# Fitting a nanobody to a nucleotidyltransferase

This site on a nucleotidyltransferase from the Terrabacteria group posed a mixed chemical problem: greasy side chains lay among charged groups and exposed backbone. Covering such a surface displaces water, so any polar group that gets buried needs a new partner.

Target sequence: MEEKQLRQILRALREELNTALGEECVENIILYGSRARGDARDDSDIDVLIVLRNNFKYGAMLKKTSRVVAKLSLENDVVISRAFATRQQYEQSKIPFLMNVRREGIAV

Starting nanobody: QVQLVETGGGLVQAGGSLRLSCATSGFTFSRKSLGWYRQAPGKERELVASIDVLGNTDYADSVKGRFTISRDNAKNTISLEMNSLKPDDTAVYYCNIHGSRGGIRGNWGQGTQVTVSS

Co-folded model of the target and the binder:
């Protein structure tokens, strides 16, 4: 996957997620994993962390984001994987996953 | 290559319990959301439980309150504890990376058969 295509997918994802969730709910969207590190293969996932301003119900977030993620994945023949954290978790958690995302992630 | 090995299935009476396990390799386990799926004869494969990298869980309505998904990042495994089993839970159970299009690159394990007799 070329860098230009990745940027186009991420831009579309940001715009459609902000619409689906509301901009007042979304603090940030962070690309992580191999595509953020620069060591992705062409068939690597696009991994994103959706940082929410407030507490959330995971099932509700999955439902609200499923159409956008499925649409962009199908249109671009990619796999988009999403995870959710509160702003507080993202900024303060000592969980190794979130420490790695803070170190290596790229704001979308 | 992604590898997924499901174990723990079997024949159980209605009301009984089983615990499924999934051993994984070929990807960075701690960075992926994972799910348990099932497929009954003549039906499409369906997601029954998912768990994200932070341990958030979600369940299909048909299994909510009866099934529990968990993950062990040290062992690269996920588990499904199934309680109060019903004949309708009869299916082959599979684990996979949970994403927009199901399993990555079409890689599915052989699954593990769960049969619930009345």
């Amino acid at each position: 996957m070329e860098e230009k295509q990745l940027r186009q997918i991420l831009r579309a994802l940001r715009e459609e997620l902000n619409t689906a969730l509301g901009e007042e709910c979304v603090e940030n969207i962070i690309l992580y994993g191999s595509r953020a590190r620069g060591d992705a293969r062409d068939d690597s996932d696009i991994d994103v962390l959706i940082v929410l301003r407030n507490n959330f119900k995971y099932g509700a977030m999955l439902k609200k984001t499923s159409r956008v993620v499925a649409k962009l994945s199908l249109e671009n023949d990619v796999v988009i994987s999403r995870a959710f954290a509160t702003r507080q978790q993202y900024e303060q958690s000592k969980i190794p996953f979130l420490m790695n995302v803070r170190r290596e992630g790229i704001a979308v | 290559q992604v590898q997924l090995v499901e174990t723990g299935g079997g024949l159980v009476q209605a009301g009984g319990s089983l615990r499924l396990s999934c051993a994984t390799s070929g990807f960075t386990f701690s960075r992926k959301s994972l799910g348990w799926y099932r497929q009954a004869p003549g039906k499409e494969r369906e997601l029954v439980a998912s768990i994200d990298v932070l341990g958030n869980t979600d369940y299909a309505d048909s299994v909510k309150g009866r099934f529990t998904i968990s993950r062990d990042n040290a062992k690269n495994t996920i588990s499904l504890e199934m309680n109060s089993l019903k004949p309708d839970d009869t299916a082959v159970y599979y684990c996979n990376i949970h994403g927009s299009r199901g399993g990555i690159r079409g890689n599915w394990g052989q699954g593990t058969q769960v049969t619930v007799s009345s």

In each round, a script made one swap in the parent, the best design so far. Numbering is sequential along each chain and follows no antibody scheme. All structures and binding outcomes here were computed, not measured.

## The CDR1 and CDR2 loops near target F97

Round 1 made L54F in CDR2, where the leucine had rested against target A85 and L98. For this swap, predicted binding was lower. The variant could not be placed reliably, so no contacts explained the loss, though the rigid ring may have been too bulky. Leucine stayed.

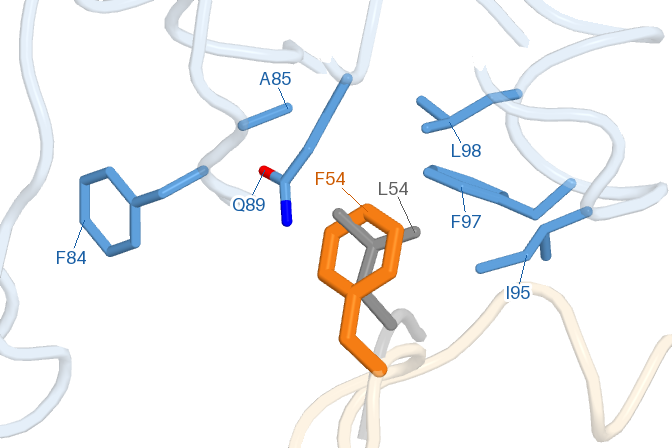
L54F near target A85, F97 and L98, with the old side chain gray, the new one orange and target residues blue. Only one of the repeated predictions is pictured each time, with dashes for its possible hydrogen bonds; the text counts only contacts that most of the models share.

Round 2 made R31Y in CDR1. The arginine had touched target F97 and formed a salt bridge with E104, while lying near the target's positive R37 and R103. Relative to the parent, R31Y was predicted to bind far better, and it was kept. Tyrosine packed against target Y32, G33 and F97, with a hydrogen bond to N100 and a backbone hydrogen bond to Y32. Better packing and relief from repulsion probably outweighed the lost salt bridge.

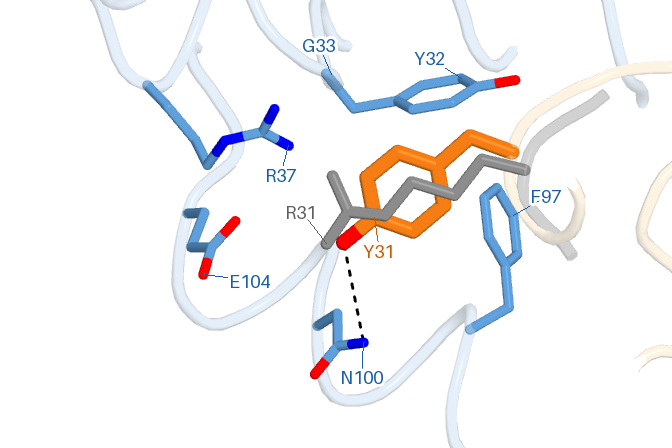
R31Y among target Y32, G33, R37, F97, N100 and E104.

Round 3 changed a CDR2 valine that had leaned on target F97: V53P. The computed outcome was an improvement, and proline was carried forward. It touched target A83 as well as F97, while binder N56 gained a hydrogen bond to the target's F84 backbone. Proline restricts backbone rotation and may have held the loop in a shape suited to this surface.

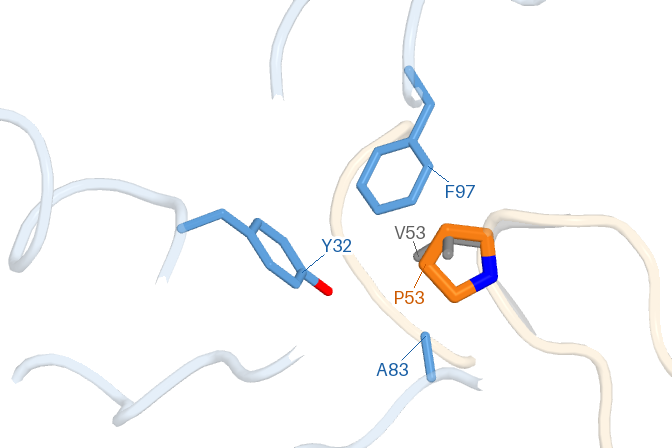
V53P beside target Y32, A83 and F97.

Round 4 tried L54I, at a leucine now touching target A85, F97 and L98. Modelled binding held about steady, so the parent remained. Isoleucine kept the latter two contacts but lost A85, suggesting that this one was dispensable.

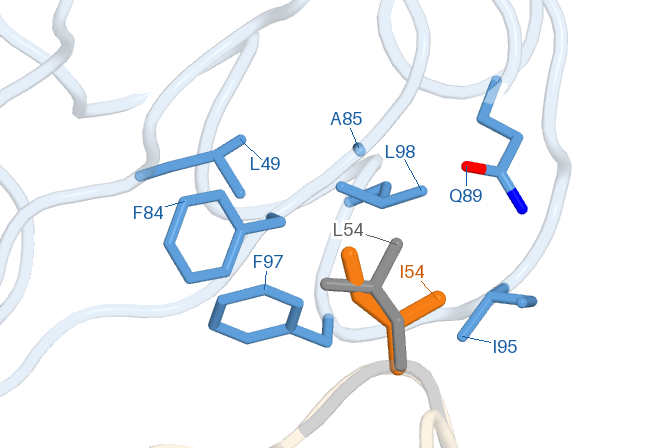
L54I beside target A85, F97 and L98.

Round 5 made L54E, replacing the same leucine in its nonpolar patch. Predicted binding was far lower, and the swap was discarded. No dependable pose emerged, but stripping water from a carboxylate beside greasy residues was a plausible cost.

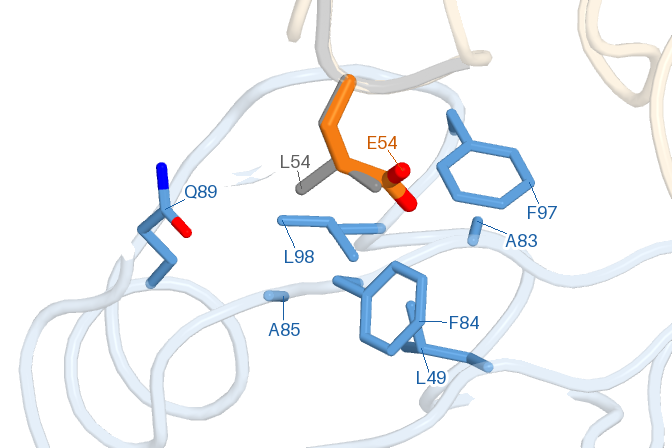
L54E laid onto the parent's pose, near target A85, F97 and L98.

## CDR3 and the neighbouring loops

Round 6 made G99S in CDR3, where glycine had only grazed target V79, I80 and S81. Relative to the parent, the variant was predicted to bind better and took its place. Serine made equally little contact, but binder S33 gained a hydrogen bond to the target's R82 backbone, and binder H98 and R101 met target L62 and V79, respectively. Replacing flexible glycine may have helped indirectly by steadying the loop.

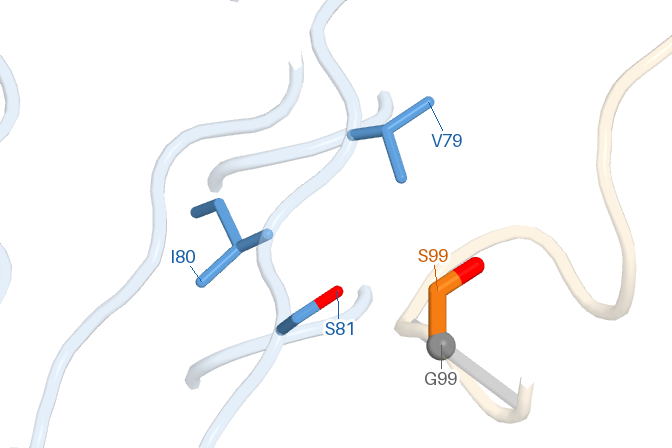
G99S alongside target V79, I80 and S81.

Round 7 returned to the leucine against target A85, F97 and L98 with L54S. The predicted outcome was essentially no change, and leucine stayed. Serine traded that packing for a hydrogen bond to the target's F84 backbone, while binder D58 and H98 lost touch with target L62. The new bond may have offset these losses.

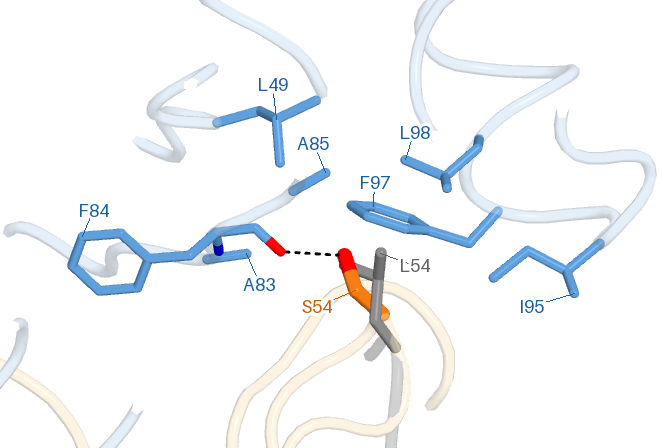
L54S near target F84, A85, F97 and L98.

Round 8 tried S30A, at a CDR1 serine that had merely brushed target F97. Binding held roughly level in the model, and the swap was not adopted. Alanine was just as peripheral, so the hydroxyl apparently contributed little.

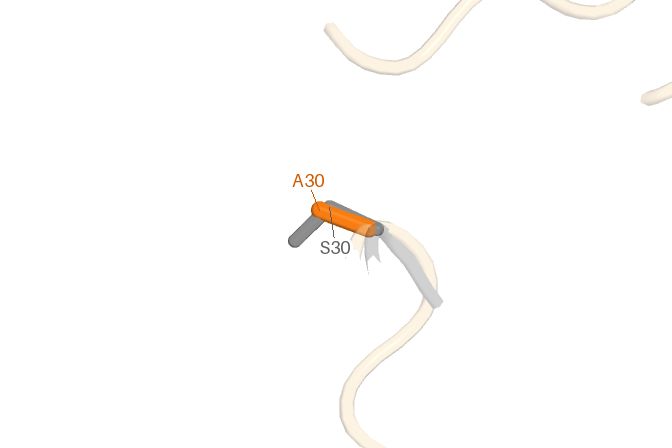
S30A, with no target residue close enough to draw.

Round 9 made N56G in CDR2. The asparagine had lain against target Y58 and hydrogen-bonded to the F84 backbone. For N56G, computed binding was far lower, so asparagine remained. Glycine scarcely reached target Y58 and lacked the bond, although binder Y31 gained one to target E104. The swap probably removed an anchor and may also have loosened the loop.

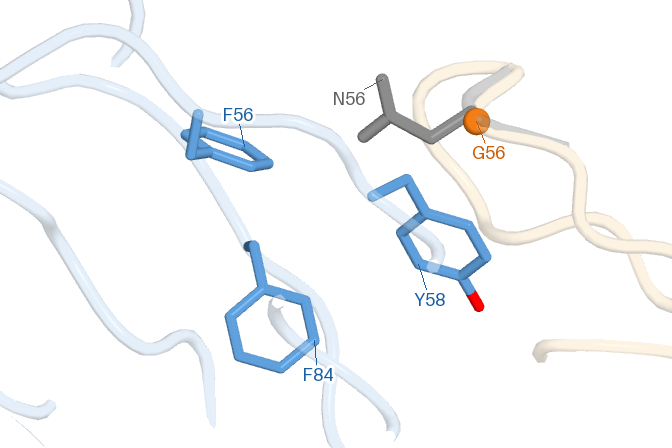
N56G beside target F56, Y58 and F84.

## The target's strand edge and aromatic patch

Round 10 made S100K in CDR3. The serine had nestled against target V69 and I80, hydrogen-bonding to S73 and the I80 backbone, with which its own backbone also paired. Relative to the parent, S100K was expected to bind worse and was dropped. Lysine held no lasting contact, and binder S33, D58 and H98 also lost interactions. The long, charged side chain probably did not fit where serine had sat.

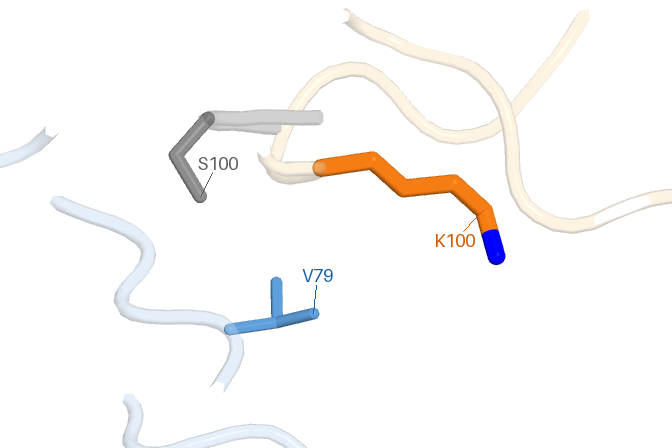
S100K near target V79, with the parent laid onto the new pose.

Round 11 made Y31F. The tyrosine had contacted target Y32, G33, F97 and N100, hydrogen-bonding to the last. The modelled outcome was no real change, and tyrosine stayed. Phenylalanine lost that bond but preserved the packing and the backbone bond to target Y32, suggesting that the ring mattered more than its hydroxyl.

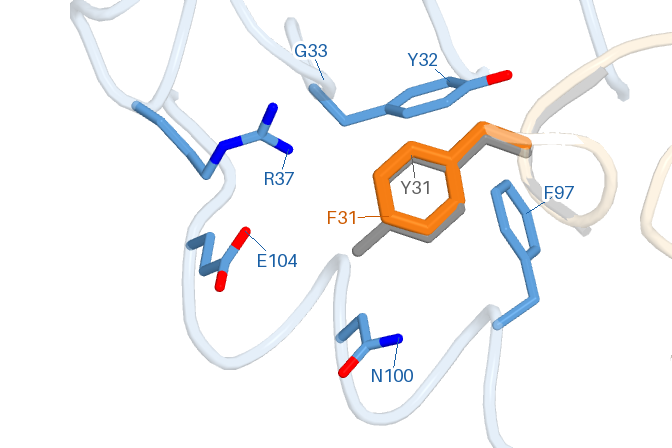
Y31F among target Y32, G33, F97 and N100.

Round 12 tried S100A, at the serine bonded to target S73 and I80. Predicted binding dropped, and the parent stood. Alanine touched target V69 and A70 but made none of serine's hydrogen bonds, and binder S33 lost its bond to target R82. Since a small replacement also fell short, the hydroxyl probably helped hold CDR3 against the strand.

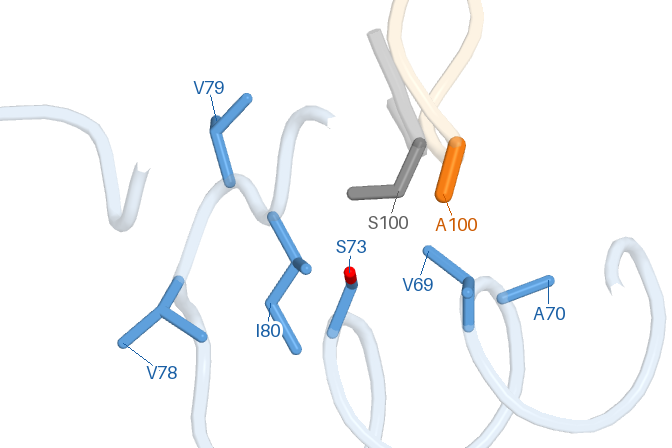
S100A near target V69, A70, S73 and I80.

## The CDR2 face, from target Y58 to L98

Round 13 made D52R, at an aspartate that had packed against target Y58. For this swap, predicted binding was far lower, and aspartate was retained. Without a trustworthy pose, the cause remained open: greater length, reversed charge or both could have disturbed the fit.

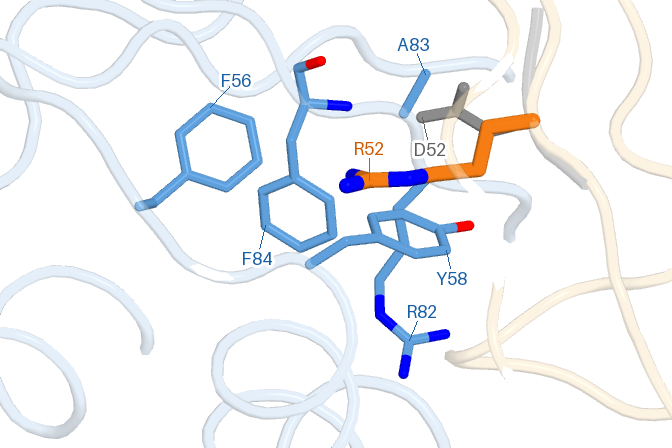
D52R laid onto the parent's pose, near target Y58, R82 and F84.

Round 14 made P53I, where proline had touched target A83 and F97. Relative to the parent, it was predicted to bind worse and was set aside. Isoleucine kept only F97, binder L54 lost that same partner, and binder S33 and N56 lost their bonds to the target backbone. These wider losses supported the idea that proline organized the loop in a way that branched side chains did not.

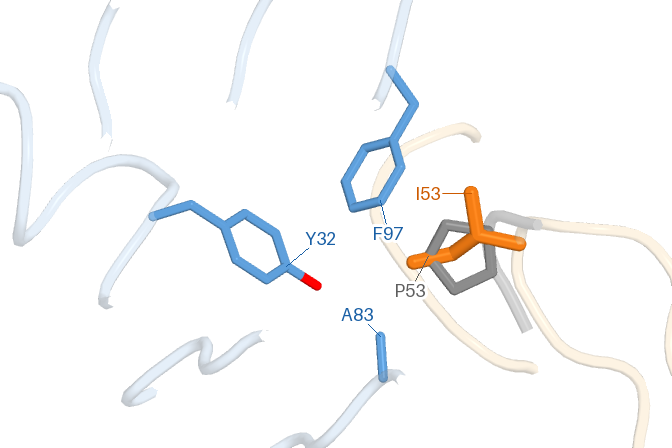
P53I beside target Y32, A83 and F97.

Round 15 changed a serine that had hardly reached target Y58 and L62: S50Y. The computed outcome was a steep decline, so serine stayed. Tyrosine packed against both, and binder Y31 and D52 gained hydrogen bonds to target E104 and Y58, respectively. However, binder S33 and N56 lost their bonds to the target backbone, and binder L54 left target A85. The ring may have wedged the surfaces out of register, gaining contacts at the expense of more useful ones.

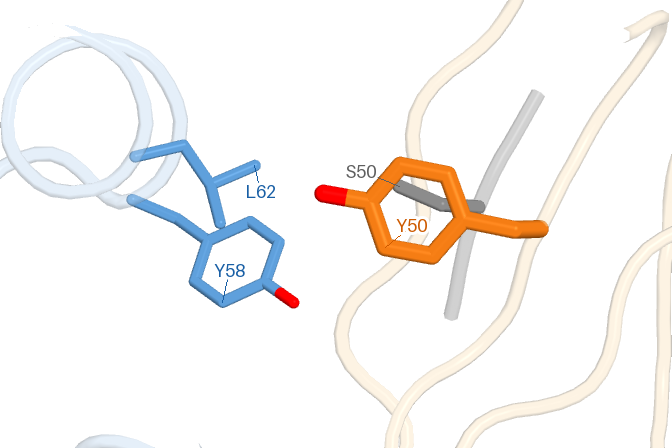
S50Y beside target Y58 and L62.

Round 16 tried L54R, again replacing the leucine against target A85, F97 and L98. Binding fell sharply in the model, and the swap was rejected. Arginine touched target A85, Q89 and L98. Binder S33 and H98 lost their contacts, though binder R101 gained a bond to the target's S73 backbone. Together with glutamate, this suggested that the patch disfavored charge of either sign.

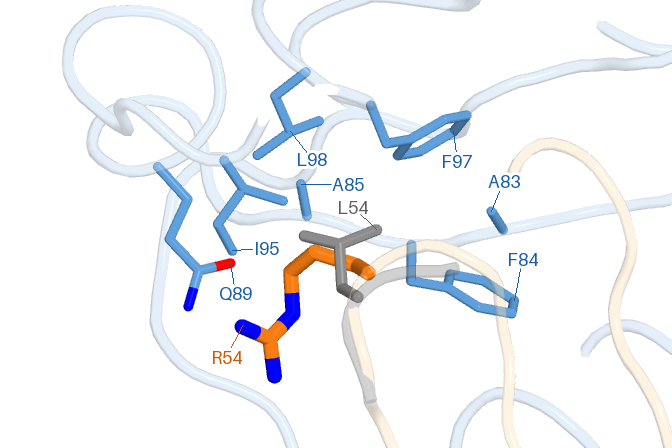
L54R near target A85, Q89, F97 and L98.

## CDR3 around target V79

Round 17 made R101Y. The arginine had lain against target S73 and V79, with a salt bridge to D77 and a hydrogen bond to the V78 backbone. For R101Y, predicted binding was about steady, and arginine remained. Tyrosine packed against target S73, L74 and V79, while binder R105 bonded to the target's D77 backbone. These gains may have balanced the lost polar interactions.

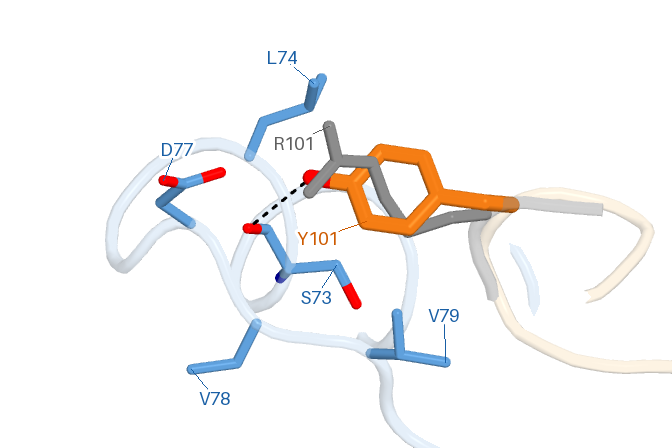
R101Y among target S73, L74, D77, V78 and V79.

Round 18 made S99N, at the serine that had skimmed target V79, I80 and S81. Relative to the parent, it was expected to bind about the same and was not kept. Asparagine packed against target V79, while binder R101 exchanged its packing for a hydrogen bond to target S73. The tie fitted the idea that replacing glycine mattered more than any particular contact here.

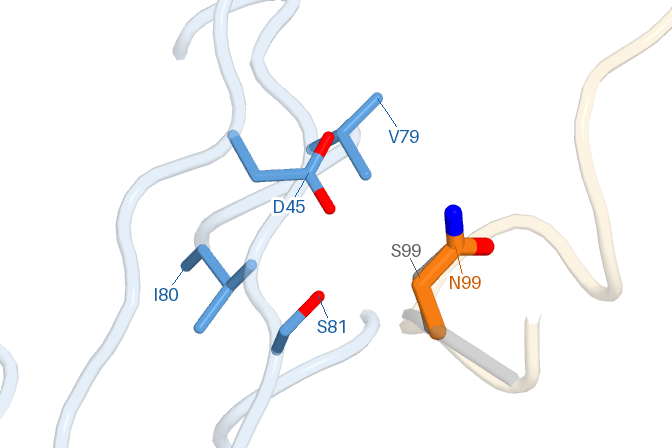
S99N near target D45, V79, I80 and S81.

## The whole interface

The best design carried R31Y, V53P and G99S and was predicted to bind far better than the start, with a confidently modelled interface.

Final nanobody: QVQLVETGGGLVQAGGSLRLSCATSGFTFSYKSLGWYRQAPGKERELVASIDPLGNTDYADSVKGRFTISRDNAKNTISLEMNSLKPDDTAVYYCNIHSSRGGIRGNWGQGTQVTVSS

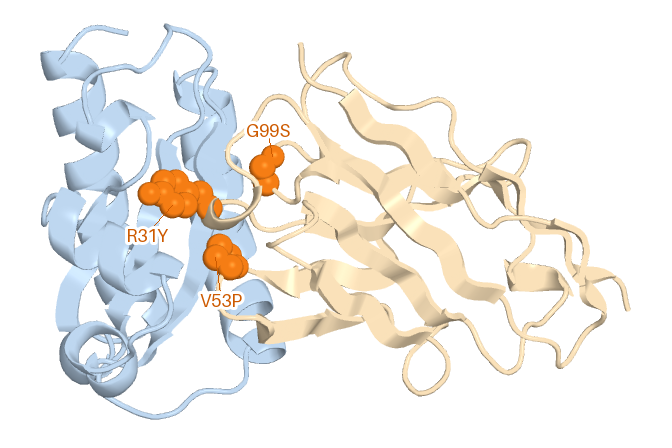
The final complex, with the target pale blue, the binder pale orange and side chains that differ from the start as orange spheres.

In the binder's CDR1, the predictions favored an aromatic ring at 31 against target Y32 and F97. In CDR2 they favored proline at 53, asparagine at 56 to reach the target's F84 backbone, and aspartate over arginine at 52. In CDR3 they favored serine at 100, bonded to target S73 and I80, and serine or asparagine at 99, while 101 accepted arginine or tyrosine. Binder K32 paired with target D45 and D47, and binder D58 lay against target Y58, G59 and L62, but neither was varied.

Binder position 54 accepted leucine, isoleucine or serine, all uncharged and of modest size. The predictions argued against charge or phenylalanine there, tyrosine at 50, glycine at 56, and lysine or alanine at 100. Overall, they tended to favor preserving hydrogen bonds to the target's backbone over adding bulk.